The surface this nanobody covers on an exonuclease from Ruminococcus is made of two helical segments and the loops that follow them. It mixes acidic and amide side chains with aliphatic ones and a tyrosine.

Target sequence: MHMQGNKIVLDLEFTPIRDPDLQAVARSEILEIGAVKLNEQNAVLEEFQTYVKPQYSRVLPRVTVLTGITEETVATAPSYAEAMANFTDWIGSDCRSRFYTWSNSDQNVILNEADLKEQSLHDMFYTHWVDLQRLHQRMYGFTRQMNLTNALGSMQIYFEGTEHGALADARNTAKILKRLSNLQDVRERIQQSHITYNDSQSHGFTMGLVFKKK

Starting nanobody: EVQLVESGGGVVQPGRSLRLSCAASGFPIIFYSMHWVRQAPGKGLEWIGNINVNGDTEYNPSLKSLVTISRDDSTNTLYLQMNSLRAEDTAIYYCARQPRGATSPNPLAVLRSWGKGTLVTVSS

Folding the sequences together gives this model.
């Protein structure tokens, strides 16, 4: 049973770890955290952004091309420990928050870097996160998952900001969360109405209700 | 920050049983495979066994009938029960955490967070 709390939609940018011994524990180091905090009605309450200075890795040229993040960008950024502490303080530890990402990998990116650095994290990061990319695939019945840009296009949602910035991607992911929440609510109301009518005149079915699985 | 603190060691007589504890802080132990390892004087490290995230245990075949690993989520504590102790069980006993993504045919190769150990001496 989950209690109500804020929704945290986040995105990460990261650079590969090249040392094979370290790769046994973590494959990347975070360079940027971007997040949007939503209330129960999906209204934006706050936004968060930080760069993160990697300890073991350089910012690879292909990461710079993709994200715009350079060695200079992260040279004076907080460490992983400092960035995660700041992020935790921003989330707030006195209420339960649920995490949403566009892929199923971002939780592992955070936790594996913590393991590598023997960094303690708040228990909130060990909770069950929601993979919006998979939820989108399931709700529309697609055979393949889409990247964020293509998913937004398929929903006729305009991408705002610069692609591959962590906060911009988090904001656009939050637009998808809002759309999927509204669509799911409409489907549930239609199914409930059909079930009530069918129960009084004939046996209907409730197959087709969408529910979260973790 | 991440800490593992072993306790329960000491001097025991042969044939007795002993339960060791490992108090973990900075992470929830149920999200990791947790291991016990020992080192007898002048010897290398000997893997004792583990308990994985599903609660399943695996033991060094040479020790399987003598030891039991368990954990308590409410206290974030790992346990090693040892029975029928002999002089050759004299060792420093360590608990260790396996990083979530790490795999190896040799579990000792992937352990990265270790306690300081607790000494068990089996003598009459």
């Amino acid at each position: 049973m989950h209690m109500q709390g804020n929704k945290i939609v986040l995105d990460l940018e990261f650079t590969p770890i090249r040392d094979p011994d370290l790769q046994a524990v973590a494959r990347s180091e975070i360079l940027e955290i971007g997040a949007v905090k939503l209330n129960e009605q999906n209204a934006v309450l706050e936004e968060f952004q930080t760069y993160v200075k990697p300890q073991y890795s350089r910012v690879l040229p292909r990461v710079t091309v993709l994200t715009g993040i350079t060695e200079e960008t992260v040279a004076t950024a907080p460490s992983y420990a400092e960035a995660m502490a700041n992020f935790t303080d921003w989330i707030g530890s006195d209420c339960r928050s649920r995490f949403y990402t566009w892929s199923n990998s971002d939780q592992n990116v955070i936790l594996n870097e913590a393991d590598l650095k023997e960094q303690s994290l708040h228990d909130m990061f060990y909770t069950h996160w929601v993979d919006l990319q998979r939820l989108h695939q399931r709700m529309y019945g697609f055979t393949r998952q889409m990247n964020l840009t293509n998913a937004l296009g398929s929903m006729q949602i305009y991408f705002e900001g610069t692609e591959h910035g962590a906060l911009a991607d988090a904001r656009n992911t939050a637009k998808i969360l809002k759309r999927l929440s509204n669509l799911q609510d409409v489907r549930e109301r239609i199914q409930q109405s059909h079930i009530t009518y069918n129960d009084s005149q004939s046996h209907g079915f409730t197959m087709g209700l969408v529910f979260k699985k973790k | 920050e991440v800490q593992l603190v072993e306790s329960g060691g000491g001097v025991v007589q042969p044939g007795r049983s002993l339960r060791l504890s490992c108090a973990a802080s900075g992470f929830p132990i149920i999200f990791y495979s947790m291991h016990w390892v020992r080192q007898a004087p002048g010897k290398g490290l000997e893997w004792i066994g583990n308990i994985n995230v599903n609660g399943d245990t695996e033991y060094n075949p040479s020790l399987k009938s003598l030891v039991t690993i368990s954990r308590d989520d409410s206290t974030n504590t790992l346990y090693l029960q040892m029975n029928s102790l002999r002089a050759e069980d004299t060792a420093i006993y360590y608990c260790a955490r396996q990083p979530r993504g790490a795999t190896s045919p040799n579990p000792l190769a992937v352990l990265r967070s270790w306690g300081k150990g607790t000494l068990v001496t089996v003598s009459s």

All structures and outcomes here come from a structure prediction model, not from measurement, and real binding may differ. Residues are numbered sequentially along each chain, with no antibody numbering scheme.

In the starting design, the binder's CDR1 meets target Y126 and D115, while CDR3 reaches target V25 and the stretch from N108 to E118. Binder R97 forms a salt bridge with target D115, and framework residues E1 and V2 contact target S120 and E118, respectively. Each mutant is made from, and compared with, the current lead, which is initially this design.

## Mutant 1: P28A

P28A, in CDR1, makes predicted binding much weaker. The proline rests against target Y126, and with alanine the nanobody cannot be placed reliably. Proline offers a nonpolar ring and restricts the backbone, so the substitution may cost both packing and loop shape.

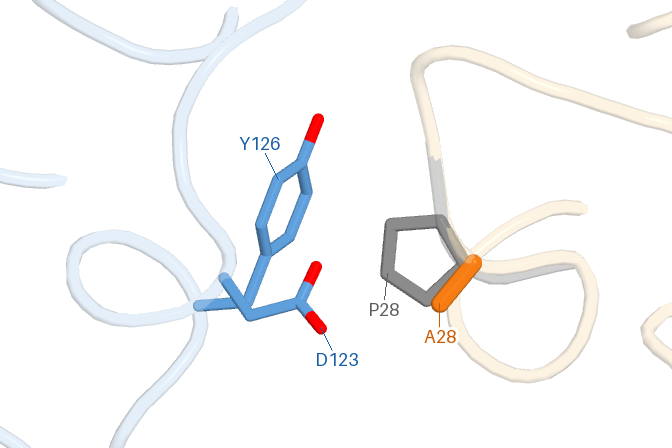
P28A overlaid on the earlier pose, with the old side chain gray, the new one orange, and target D123 and Y126 blue. Each close-up shows one of several predicted models, with close polar atoms joined by dashes; the text follows the consensus of the predictions, so the two can differ.

## Mutant 2: G26L

G26L, also in CDR1, is expected to reduce affinity greatly. The glycine only grazes target S120 and L121, and the mutant has no dependable binding arrangement. Leucine may be too large here, or the loop may need backbone angles that glycine adopts more easily.

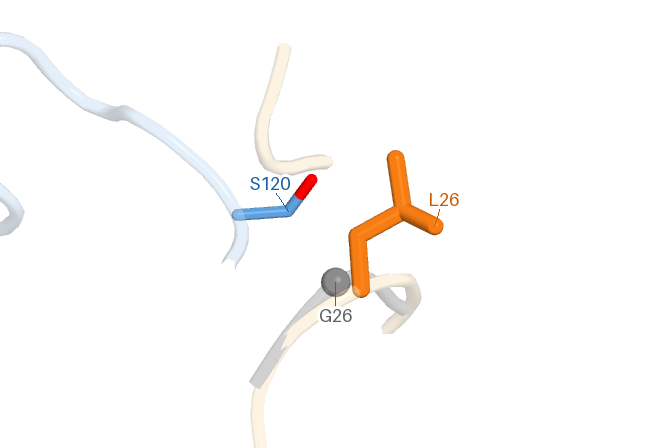
G26L overlaid on the earlier pose, beside target S120.

## Mutant 3: Y32K

With Y32K in CDR1, predicted affinity falls steeply. The tyrosine hydrogen-bonds to target D115 and Y126 and lies against both. Lysine could in principle pair with the aspartate, but no trustworthy complex emerges, suggesting that a charge cannot replace the ring and hydroxyl.

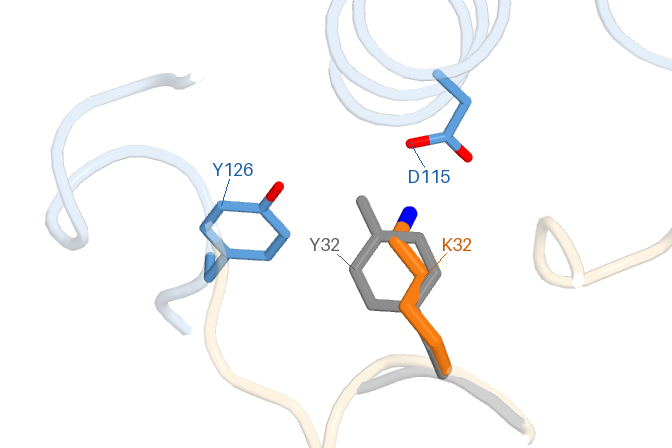
Y32K overlaid on the earlier pose, with target D115 and Y126.

## Mutant 4: R100Y

Predicted binding is much weaker after R100Y in CDR3. The arginine hydrogen-bonds to target N108, lies against L111 and makes a backbone hydrogen bond with D115. The mutant's placement is uncertain, but a rigid ring probably cannot reproduce arginine's flexible reach and polar tip.

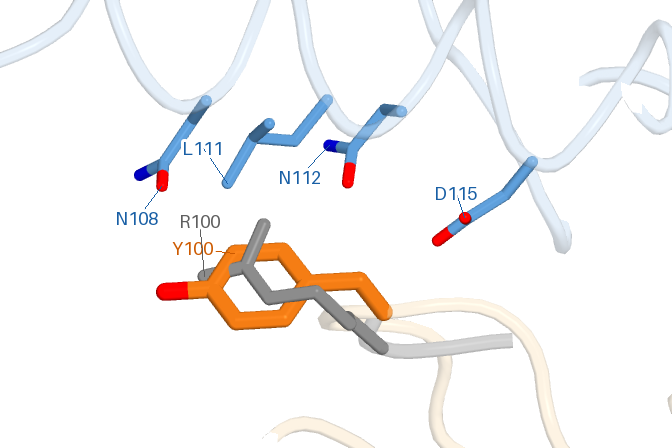
R100Y with target N108, L111, N112 and D115.

## Mutant 5: R100W

R100W, at the same position, brings a large fall in predicted affinity. Tryptophan could offer nonpolar surface to target L111, yet the prediction settles on no convincing complex. Both aromatic substitutions suggest that this site depends on arginine's shape, charge or hydrogen bonding.

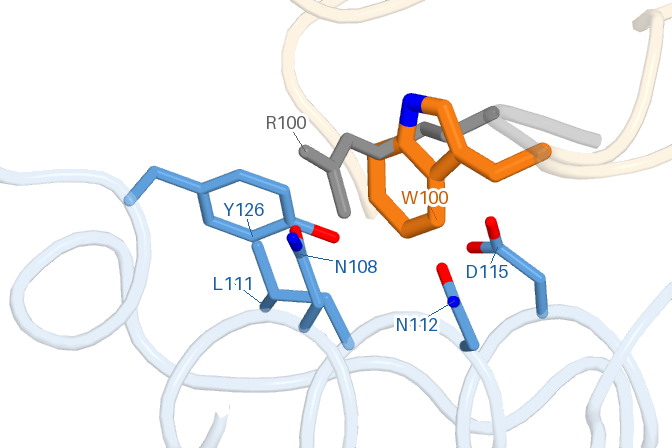
R100W overlaid on the earlier pose, with target N108, L111, N112, D115 and Y126.

## Mutant 6: G26V

The CDR1 substitution G26V is expected to reduce affinity sharply. Glycine's light contact with target S120 and L121 gives way to an unreliable pose. Valine is smaller than leucine but is also poorly tolerated, so the position may require glycine's flexibility or minimal size.

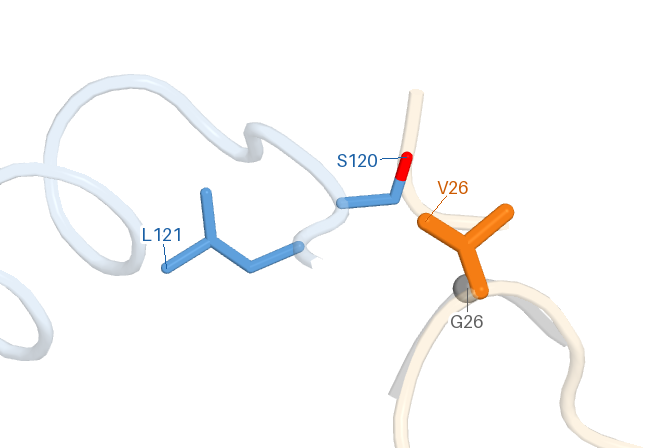
G26V overlaid on the earlier pose, near target S120 and L121.

## Mutant 7: F27M

Predicted affinity falls with F27M in CDR1. The phenylalanine only brushes target Y126, and the mutant's position is too uncertain to assign contacts. So little direct contact hardly explains the result; the ring may instead support the loop.

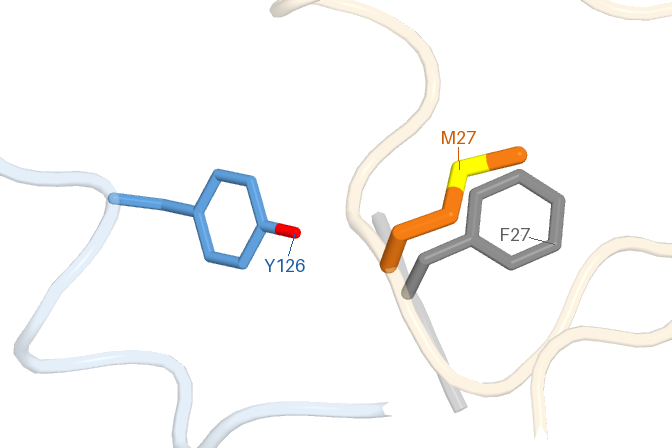
F27M beside target Y126.

## Mutant 8: S113H

S113H, in CDR3, gives weaker predicted binding. Serine hydrogen-bonds to target E118, whereas histidine makes only marginal contact with it. Binder V2 also loses its packing against E118, and binder R100 its backbone hydrogen bond with target D115. The larger ring plausibly displaces the surrounding interface.

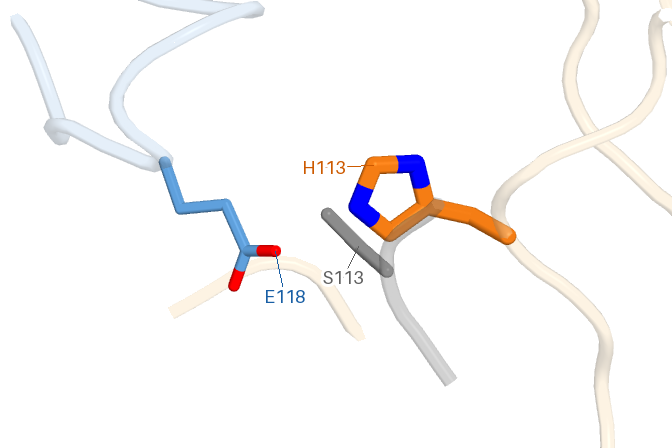
S113H beside target E118.

## Mutant 9: F31W

With F31W in CDR1, predicted binding is stronger, and this mutant becomes the current lead. Phenylalanine packs against target Y126 alone, while tryptophan keeps that contact and adds L111 and T127. The broader ring appears to span helix and loop, covering more nonpolar surface.

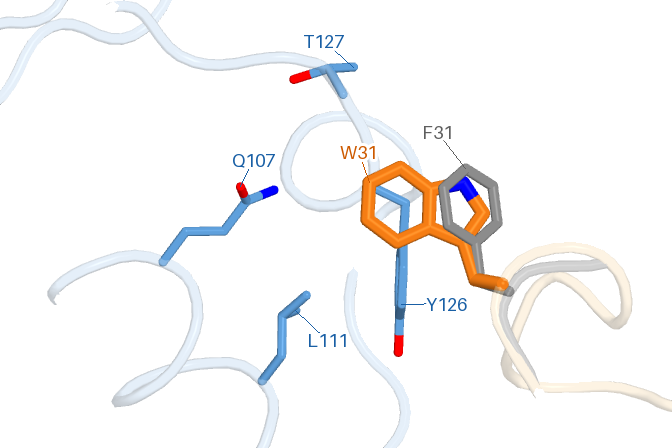
F31W with target Q107, L111, Y126 and T127.

## Mutant 10: G101L

G101L, in CDR3, is expected to enhance affinity and joins F31W in the current lead. Glycine scarcely reaches target A24 and N112, but leucine settles against V25, A26 and R27, probably filling unused space. Compare G26L: the same chemical change has opposite predicted effects in different surroundings.

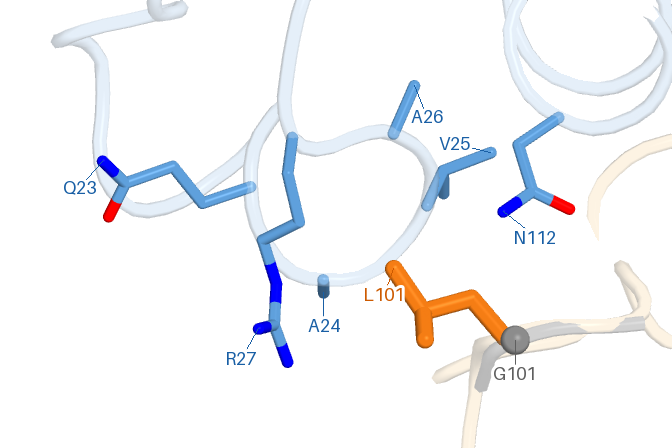
G101L with target Q23, A24, V25, A26, R27 and N112.

## Mutant 11: F27W

F27W, in CDR1, makes predicted binding far weaker. Either ring only skims target Y126, but the hydrogen bond from binder S113 to target E118 disappears. Because that loss is in another loop, the extra bulk may act indirectly by shifting how the nanobody sits.

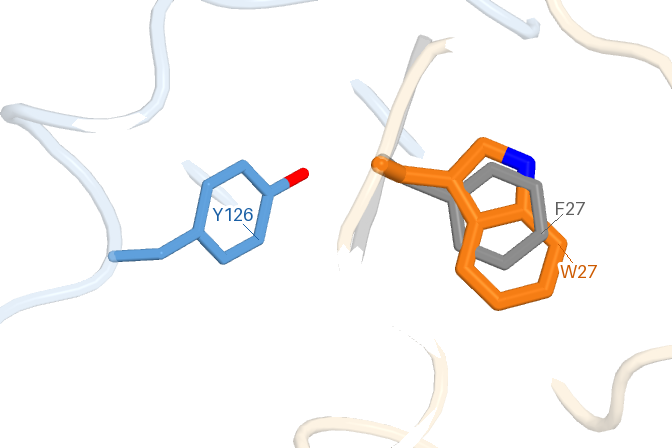
F27W beside target Y126.

## Mutant 12: W31I

Predicted affinity falls sharply with W31I in CDR1. Isoleucine retains contact with target Y126 but gives up L111 and T127, and binder Y32 loses its hydrogen bond to Y126. A short, branched side chain apparently cannot cover this patch as tryptophan does, and may leave its neighbor less well positioned.

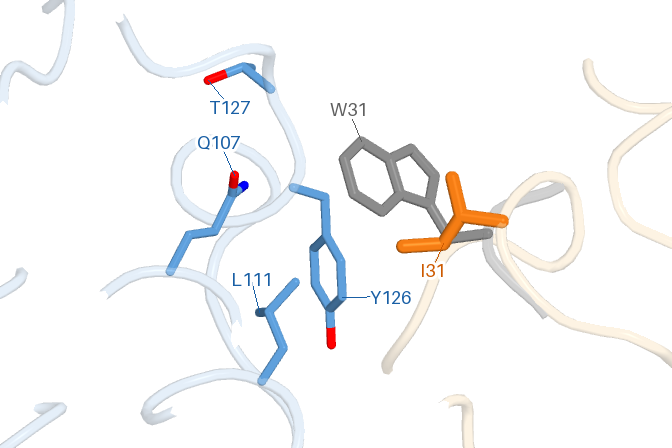
W31I with target Q107, L111, Y126 and T127.

## Mutant 13: F27Y

F27Y leaves predicted affinity essentially unchanged, so the current lead keeps phenylalanine. Both residues make only glancing contact with target Y126. Together with the methionine and tryptophan results, this suggests that the position suits a single six-membered aromatic ring, with room for a hydroxyl.

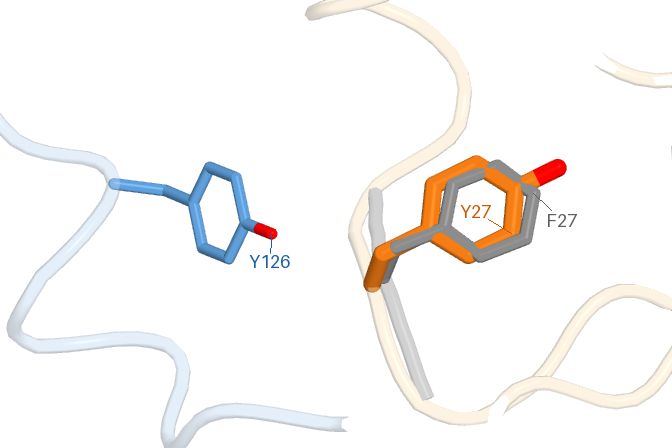
F27Y beside target Y126.

## Mutant 14: Y32L

Y32L, in CDR1, is expected to reduce affinity greatly. Tyrosine's hydrogen bonds and packing with target D115 and Y126 dwindle to a faint contact with D115. Binder R100 gains packing against that aspartate, evidently without compensating. Like lysine, leucine lacks the hydroxyl-bearing ring that seems to matter here.

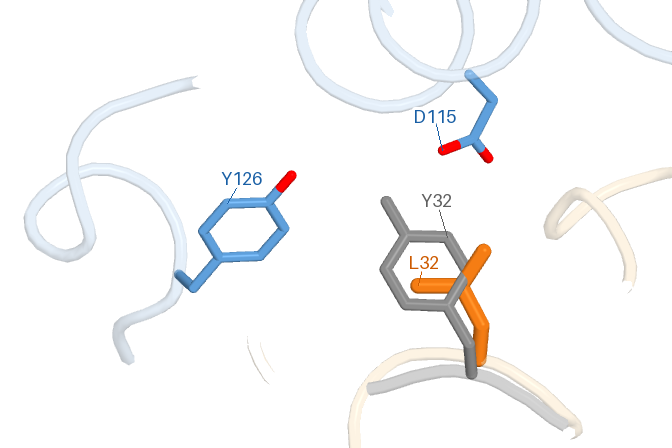
Y32L with target D115 and Y126.

## Mutant 15: R112L

Predicted affinity rises with R112L in CDR3, and the substitution is carried into the current lead. Arginine lies against target V25, whereas leucine contacts L116 and E118. It probably makes a better nonpolar match with the target's leucine and the carbon portion of the glutamate. An acidic neighbor does not always call for a positive charge.

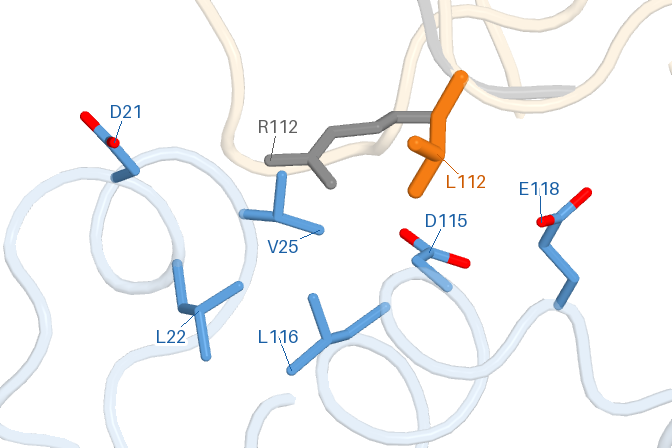
R112L with target D21, L22, V25, D115, L116 and E118.

## Mutant 16: P28N

After P28N in CDR1, predicted binding is weaker. Proline's packing against target Y126 is replaced by slight contact with D123. Other interactions of the current lead also vanish: the backbone hydrogen bond between binder G26 and target L121, the packing of binder W31 against target L111, and the hydrogen bond from binder R100 to target N108. As with alanine, the likely lesson is that proline helps organize the loop.

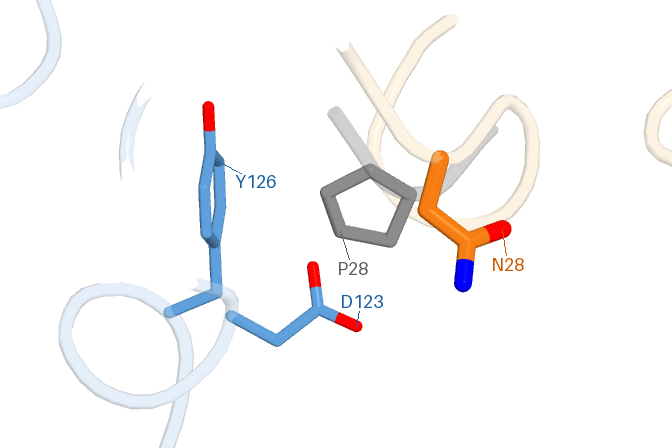
P28N with target D123 and Y126.

## The resulting design

The best design overall is mutant 15, which carries F31W, G101L and R112L. Its predicted binding is much stronger than that of the starting nanobody, and its interface is modelled with confidence.

Final sequence: EVQLVESGGGVVQPGRSLRLSCAASGFPIIWYSMHWVRQAPGKGLEWIGNINVNGDTEYNPSLKSLVTISRDDSTNTLYLQMNSLRAEDTAIYYCARQPRLATSPNPLAVLLSWGKGTLVTVSS

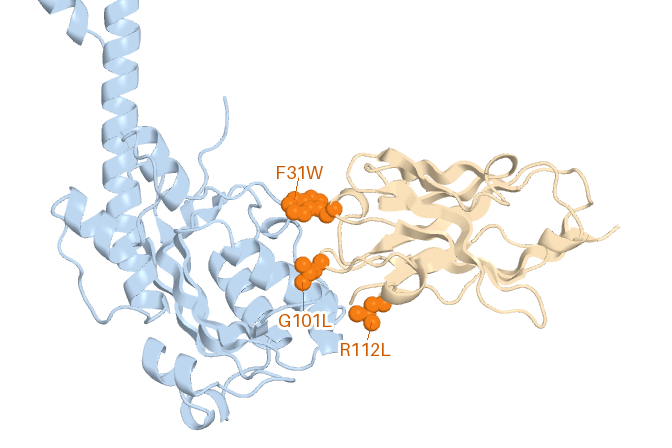
The final complex, with the target pale blue, the binder pale orange, and the side chains from F31W, G101L and R112L as orange spheres.

## What this target wants from a binder

The predictions favor an interface centered on target D115 and Y126. Binder Y32 engages both, R97 supplies the salt bridge to D115, and P28 rests against Y126. Arginine is favored at binder position 100, where it finally hydrogen-bonds to target N108 and N112, and a small hydrogen-bonding serine at 113 suits target E118.

Around this center, the predictions favor well-placed nonpolar side chains: tryptophan at binder position 31 across target L111, Y126 and T127, leucine at 101 against target V25 to R27, and leucine at 112 against target L116 and E118. CDR1 also fares best with glycine at 26 and phenylalanine or tyrosine at 27, probably for structural reasons.

The predictions argue against branched side chains at binder positions 26 and 31, methionine or tryptophan at 27, replacing P28 or Y32, aromatic rings at 100, and histidine at 113. Added bulk is favored where it reaches more of the target while leaving the central interactions in place.